# Mutating a minibinder against a bacterial nucleotidyltransferase domain-containing protein

The surface covered by this 72-residue minibinder brought together three parts of a bacterial nucleotidyltransferase domain-containing protein: a helix near the N-terminus, a loop carrying a phenylalanine, and the acidic end of another helix with the loop that follows it. Every structure and binding outcome here came from computation, with no experimental measurement behind it.

Target sequence: MSNALYQNSETYLKRLLKDRLPTGSRFFLFGSRAQGTAGFAADIDIGIWPQEPLNDTTLSDLQEIIEDSFVPYHVDLVDFSKISNHFKQQSLKKIIPWN

Starting binder: RRPRVIVLIEGDRLFLKYRYKGELHIFVFRFGEDAEADASDEDAVRRWVEDQLRRDGRSDLPDHITILNFSQ

Folding the sequences together gives this model.
């Protein structure tokens, strides 16, 4: 019927990011799920845009927490302050803000 | 954090998630096509998952399998 597992996963991820990212960080859904083209088991692509550079281990620590959680989707955490302008332009065509 | 194998059930689908030798593995199976177990029978699901892990050479994973059912 509805995809309760995805919704529970999304709720968990939003809370995790709010709790663990520095105050003022922006985060948002991008990729196929933001565009409405996602297949059944599509990745969850999450963009992060901090106000100041993240600690070198922040994303890898978050990734480990997510991998140890109940979330059954592959999650891609992307620091948009560190990617190429081409990738930004393509990814930012359609996003869903999470905060 | 004890369990290394997580099974999630939603509708006619079974998600199997575990970490093995440092790598994350996530599989999706369909009851009645791939998974030969009744989704409502937790013991049957557990046995089927244990057999899958054994067939895939993952027999050294922990005995504890966490089953979460999201069917409503």
């Amino acid at each position: 019927m509805s995809n309760a597992l995805y919704q529970n996963s999304e709720t968990y991820l939003k809370r995790l990011l709010k709790d663990r990212l520095p105050t003022g960080s922006r985060f948002f859904l991008f990729g196929s799920r933001a565009q409405g083209t996602a297949g059944f088991a599509a990745d969850i692509d999450i963009g992060i845009w901090p106000q100041e550079p993240l600690n070198d281990t922040t994303l890898s620590d978050l990734q480990e927490i997510i991998e140890d959680s109940f979330v059954p989707y592959h999650v891609d955490l992307v620091d948009f302050s560190k990617i190429s302008n081409h990738f930004k332009q393509q990814s930012l065509k359609k996003i869903i803000p999470w905060n | 954090r004890r369990p290394r194998v997580i099974v999630l059930i939603e509708g006619d689908r079974l998600f199997l998630k575990y970490r093995y030798k440092g790598e994350l593995h996530i599989f999706v199976f369909r009851f009645g096509e791939d998974a030969e177990a009744d989704a409502s029978d937790e013991d049957a699901v557990r046995r089927w998952v244990e057999d899958q892990l054994r067939r895939d050479g993952r027999s050294d994973l922990p005995d504890h399998i966490t089953i979460l059912n999201f069917s409503q």

Each candidate carried one mutation on the parent, meaning the best design up to that point. Mutated positions always belong to the binder.

## The binder's strands

The first candidate was L24→Q, on strand 3. The starting design could not be placed reliably on the target, so L24 had no contacts to assign. Predicted affinity was about the same. The glutamine version could not be placed either, and the parent stayed.

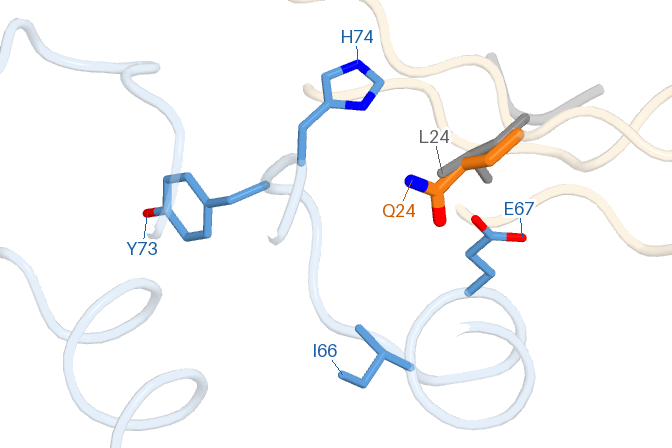
L24→Q near target I66, E67, Y73 and H74, with the old side chain in gray, the new one in orange and target residues in blue. In every panel, a dashed line is a polar contact in that particular model; only those that persist from model to model count as bonds in the text.

R13→F exchanged a charge for a ring on strand 2, again with no known contacts. Relative to the parent, binding was predicted to be similar. The placement remained uncertain, and R13 was kept.

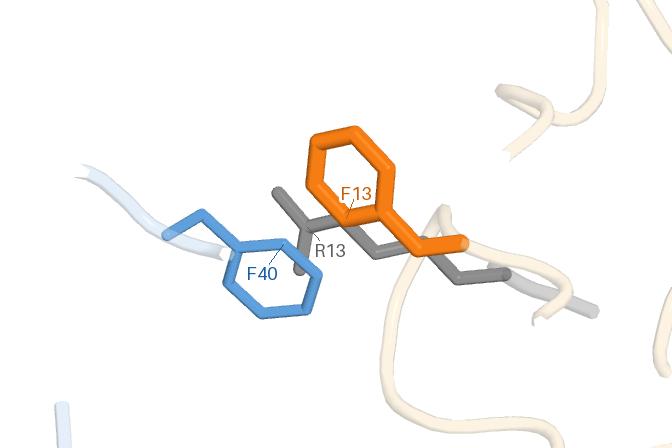
R13→F beside target F40.

K17→F made a similar swap further along that strand, where the lysine's partners were also undefined. The computed verdict was destabilizing for binding. Neither version had a dependable binding mode, so contacts could not explain the drop.

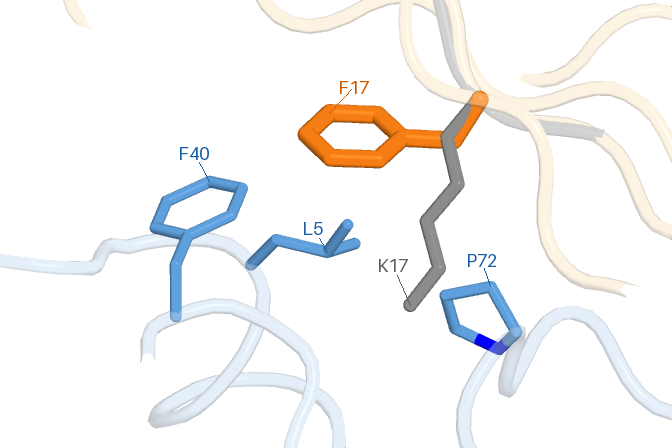
K17→F with target L5, F40 and P72, the old binder superimposed on the new pose.

E10→D shortened an acidic side chain on strand 1 of the still unplaced binder. Predicted affinity improved, and this became the parent. A credible complex now appeared, with D10 resting against target L5 and hydrogen bonding to its backbone. Carboxylates often suit the exposed backbone NH groups at the start of a helix, and the shorter one may have let the binder settle closer.

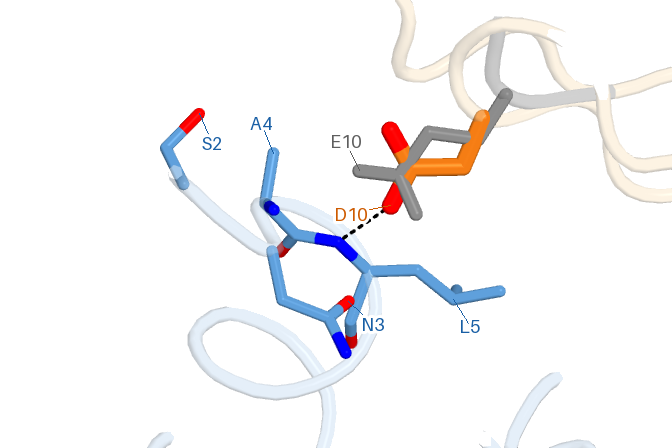
E10→D beside target S2, N3, A4 and L5.

## Around target L5, F40 and P72

F70→L changed a binder loop residue that lay against target L5, N8 and the target's own F70. Compared with the parent, it was expected to bind far worse. The model no longer settled on a binding mode. Leucine is hydrophobic too, but probably lacked the reach and flat face to cover those residues.

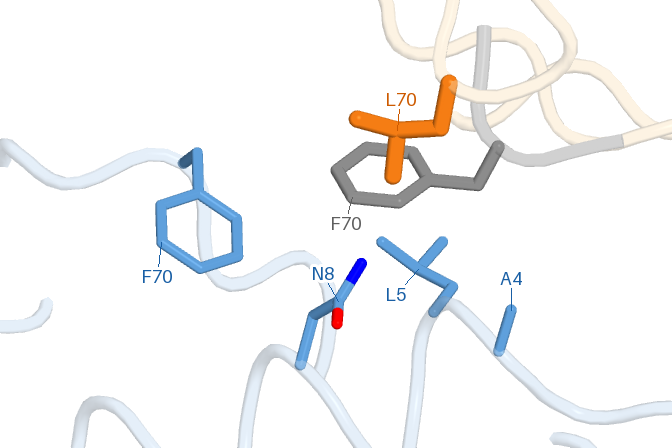
Binder F70→L with target A4, L5, N8 and F70.

F15→N altered a strand 2 residue that touched target L5, F40 and P72. The prediction was strongly destabilizing for binding, and the complex became uncertain. A small polar amide was likely a poor substitute for a ring among three nonpolar side chains.

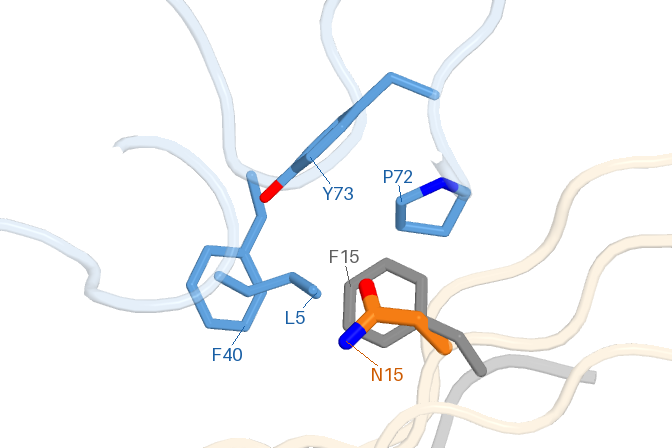
F15→N with target L5, F40, P72 and Y73.

F15→W put a larger ring against those same three residues. Computed affinity rose, and the mutation was carried forward. W15 kept all three contacts and added target A41 and Y73. Elsewhere, D10 lost its hydrogen bond to target L5, and binder I26 lost contact with target H74. The broader coverage by the indole apparently outweighed both losses.

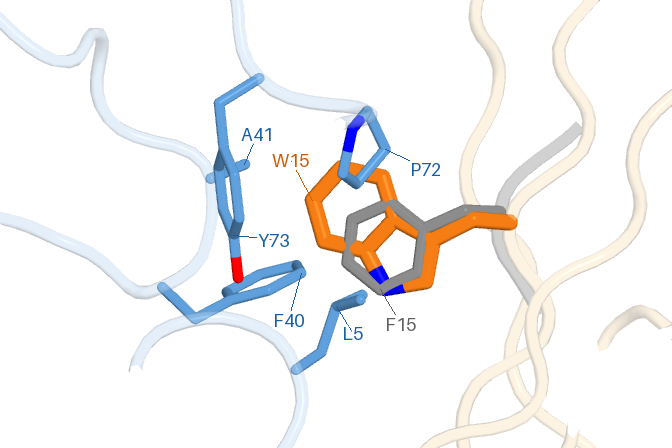
F15→W with target L5, F40, A41, P72 and Y73.

R13→Y replaced an arginine that now leaned on target F40. Against the W15 parent, predicted binding was about equal, so R13 stayed. Tyrosine touched the same residue, suggesting that either a long arginine or a ring could provide this contact.

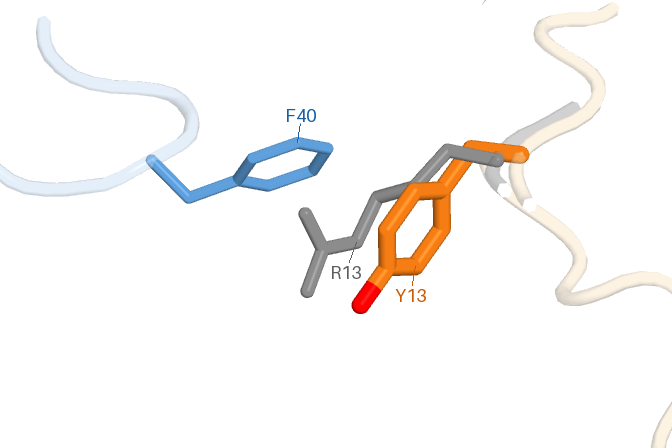
R13→Y beside target F40.

L8→E introduced an acid on strand 1, where leucine had nestled against target L5, F70 and P72. It was computed to be heavily destabilizing for binding, and no trustworthy placement remained. Burying a carboxylate there would probably mean stripping away its water with no charged partner to compensate.

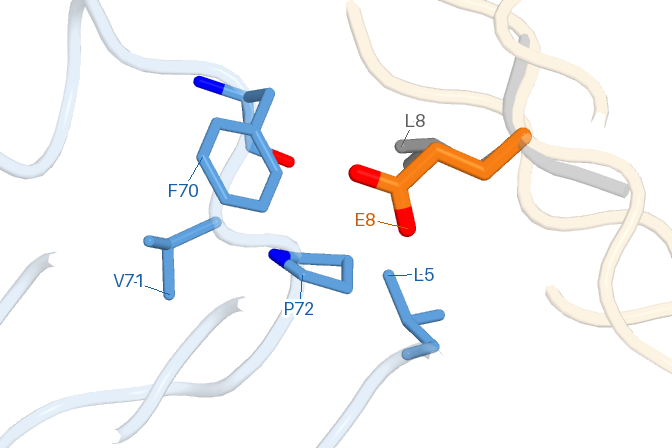
L8→E with target L5, F70, V71 and P72, the variant superimposed on the earlier design's pose.

## The target's N-terminal helix and the phenylalanine loop

D10→E restored the original glutamate, in a parent whose aspartate simply rested on target L5. Predicted affinity worsened. Yet E10 touched target N3 and L5 and hydrogen bonded to the backbone of A4 and L5, while binder F70 gained contact with target A4. Those additions did not explain the result, though the longer side chain may have paid a price in flexibility or strain. Aspartate had now come out ahead in both backgrounds.

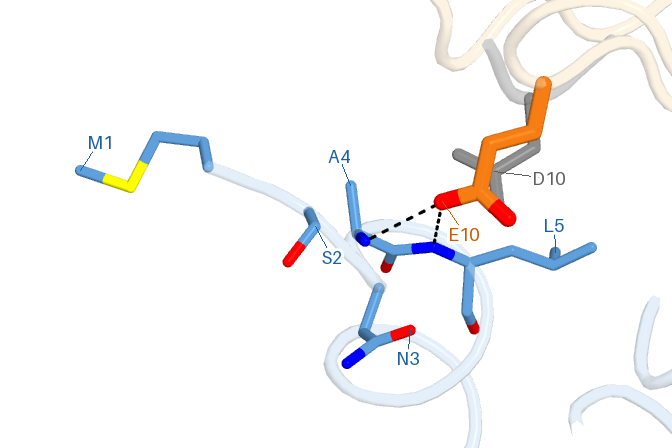
D10→E beside target M1, S2, N3, A4 and L5.

D10→K reversed the charge next to target L5. Relative to the parent, much weaker binding was predicted, and the binder could no longer be positioned with confidence. Lysine is long, and its positive charge likely sat badly at the partially positive start of a helix.

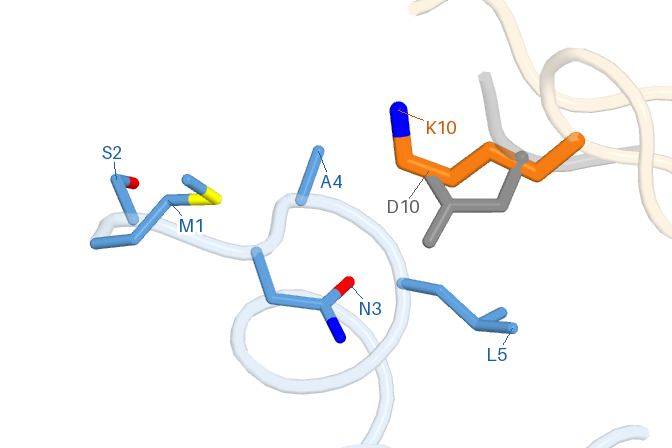
D10→K beside target M1, S2, N3, A4 and L5.

F70→W enlarged the binder ring that covered target L5, N8 and F70. The modelled effect on binding was destabilizing. Tryptophan kept those contacts and binder I26 regained target H74, but binder R19 lost its salt bridge to target D68 and binder V28 came away from target F40. The extra bulk may have shifted the binder enough to disturb distant contacts.

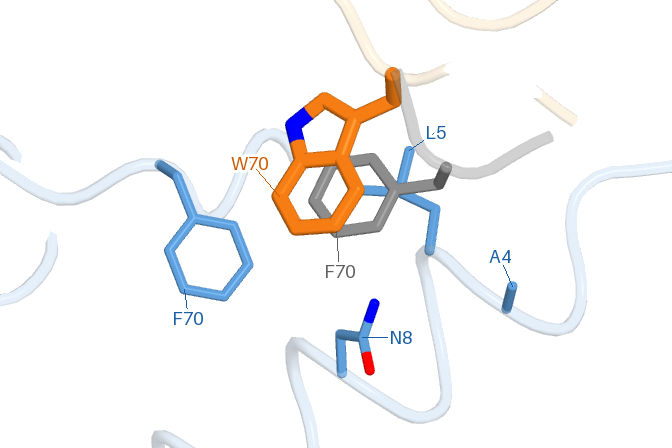
Binder F70→W with target A4, L5, N8 and F70.

D10→Y placed an aromatic ring where aspartate met target L5. Computed affinity fell sharply, leaving no reliable complex. Together with the glutamate and lysine results, this suggested that the position favored a side chain both short and acidic.

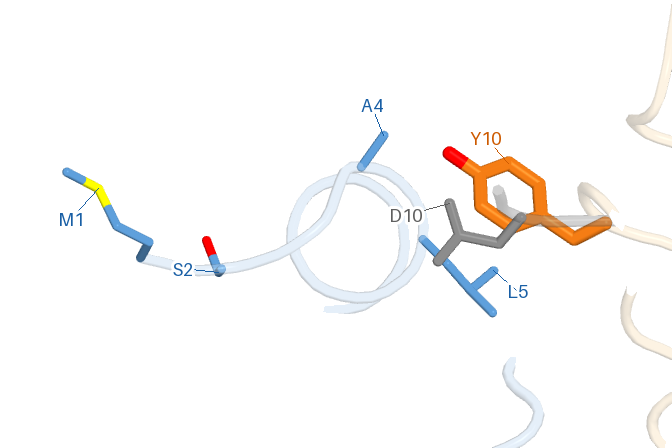
D10→Y beside target M1, S2, A4 and L5.

V28→L lengthened a strand 3 side chain in contact with target F40. It was expected to bind about as well as the parent, which was retained. Leucine also touched only F40, so its extra carbon seemed to find nothing new to cover.

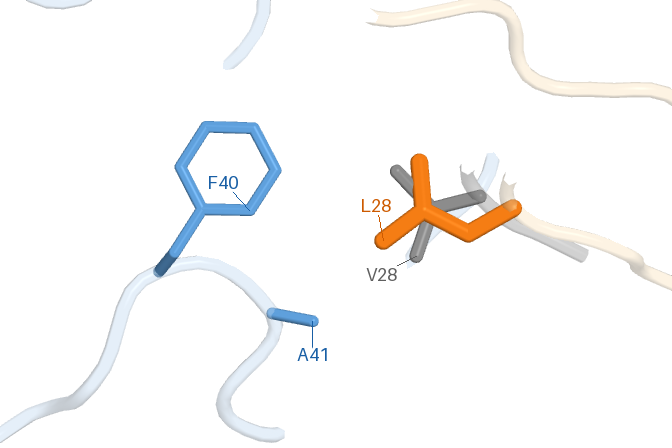
V28→L near target F40 and A41.

F70→Y added a hydroxyl to the binder ring lying on target L5, N8 and F70. The predicted verdict was destabilizing for binding. Tyrosine held all three contacts and reached target A4 as well, so the contacts offered no clear cause. Possibly the hydroxyl was partly buried without a hydrogen bonding partner.

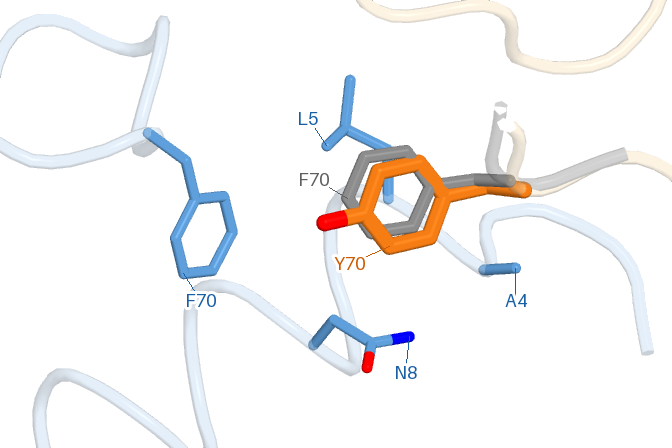
Binder F70→Y with target A4, L5, N8 and F70.

F70→L came up again, this time in the W15 parent, where the phenylalanine had the same three partners. Predicted affinity dropped steeply, and the placement was once more uncertain. The position appeared to need an aromatic ring, with phenylalanine the best fit of those tried.

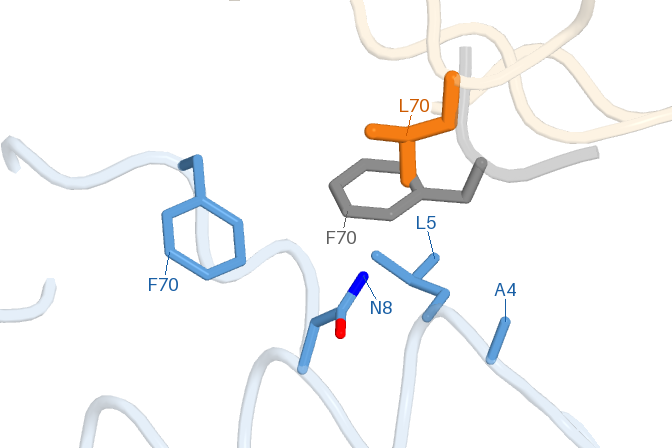
Binder F70→L in the W15 background, with target A4, L5, N8 and F70.

## Around target E67 and D68

L24→V trimmed a side chain that lay against target E67. Relative to the parent, the model predicted similar binding, and L24 stayed. Valine kept the contact, which suggested that the exact shape mattered little here.

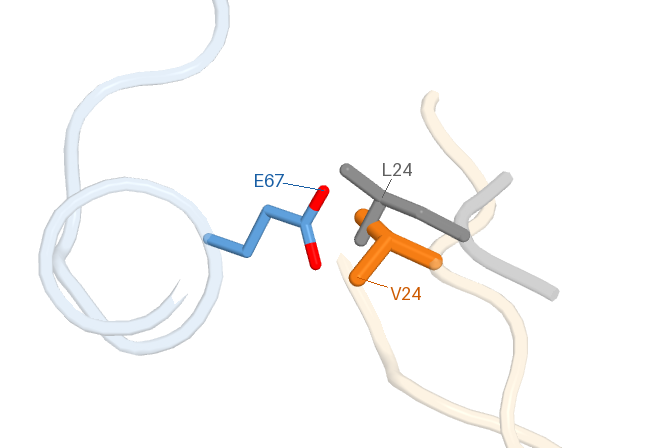
L24→V beside target E67.

K17→L replaced a lysine that touched target E67 and hydrogen bonded to the backbone of target I66, E67, S69 and V71. The computed result was severely destabilizing for binding, with no dependable pose left. The lysine's ammonium group had probably capped the carbonyl oxygens exposed where the helix ends. Leucine cannot donate such bonds, and neither could the phenylalanine tried earlier.

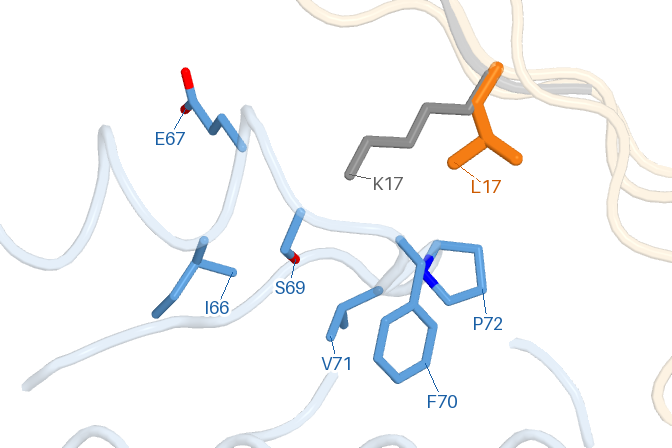
K17→L with target I66, E67, S69, F70, V71 and P72, the variant superimposed on the earlier design's pose.

R4→F changed a strand 1 arginine that only grazed target D68. Predicted affinity improved greatly, and the mutation was kept. F4 itself merely brushed target E67 and D68, but binder R1 gained a salt bridge to target E67, and D10 recovered its hydrogen bond to the backbone of target L5. The benefit therefore looked indirect. Phenylalanine may have steadied the strand or relieved crowding among positive charges, though its own contacts did not account for so large a gain.

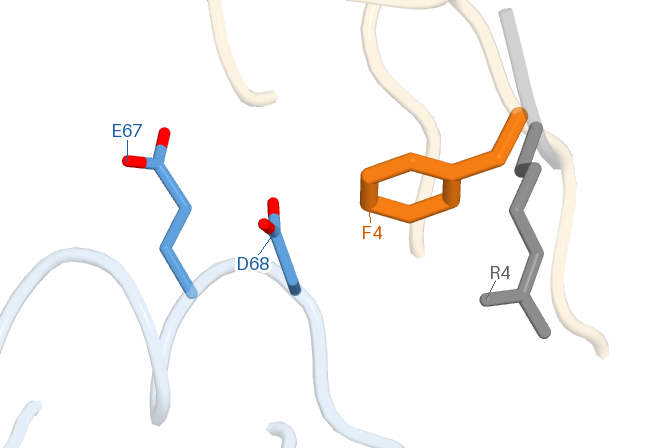
R4→F near target E67 and D68.

## The whole interface

The best design combined R4→F/E10→D/F15→W. It was predicted to bind far better than the start, and its interface was modelled with confidence.

Final binder: RRPFVIVLIDGDRLWLKYRYKGELHIFVFRFGEDAEADASDEDAVRRWVEDQLRRDGRSDLPDHITILNFSQ

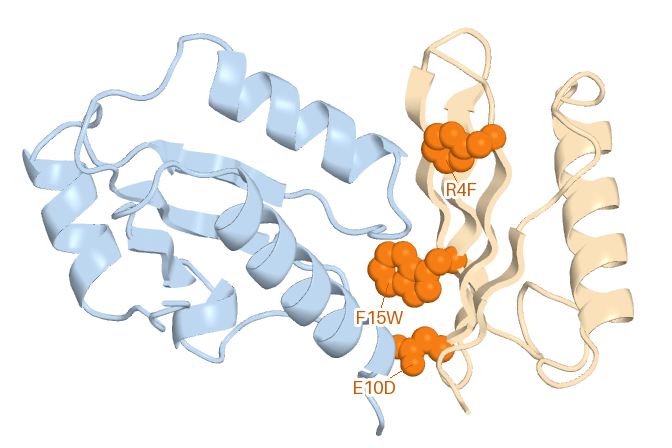
The final complex, with the target in pale blue, the binder in pale orange and side chains that differ from the start as orange spheres.

The predictions favored a hydrophobic core over target L5, F40, F70 and P72. On the binder, that meant a nonpolar L8, a broad W15 that also reached target A41 and Y73, and a phenylalanine at position 70. Binder I26 and L68 added contacts with target P72 and F70, respectively, but were never varied.

Around that core, the models preferred a polar group at the end of each of two target helices: the short acid D10 at the backbone of target L5, and K17 donating hydrogen bonds to the backbone of target I66, E67, S69 and V71. Binder R1 formed salt bridges with target E67 and D68, and R19 with D68, although neither was tested by mutation. Phenylalanine was favored over arginine at binder position 4, while positions 13, 24 and 28 tolerated the substitutions tried.

The predictions argued against a charge at binder position 8, a small polar residue at 15, a longer or positive side chain at 10, a hydrophobic replacement for K17, and leucine or a bigger ring at 70. Extra contacts alone were a poor guide, since both E10 and Y70 touched more of the target yet were predicted to bind worse.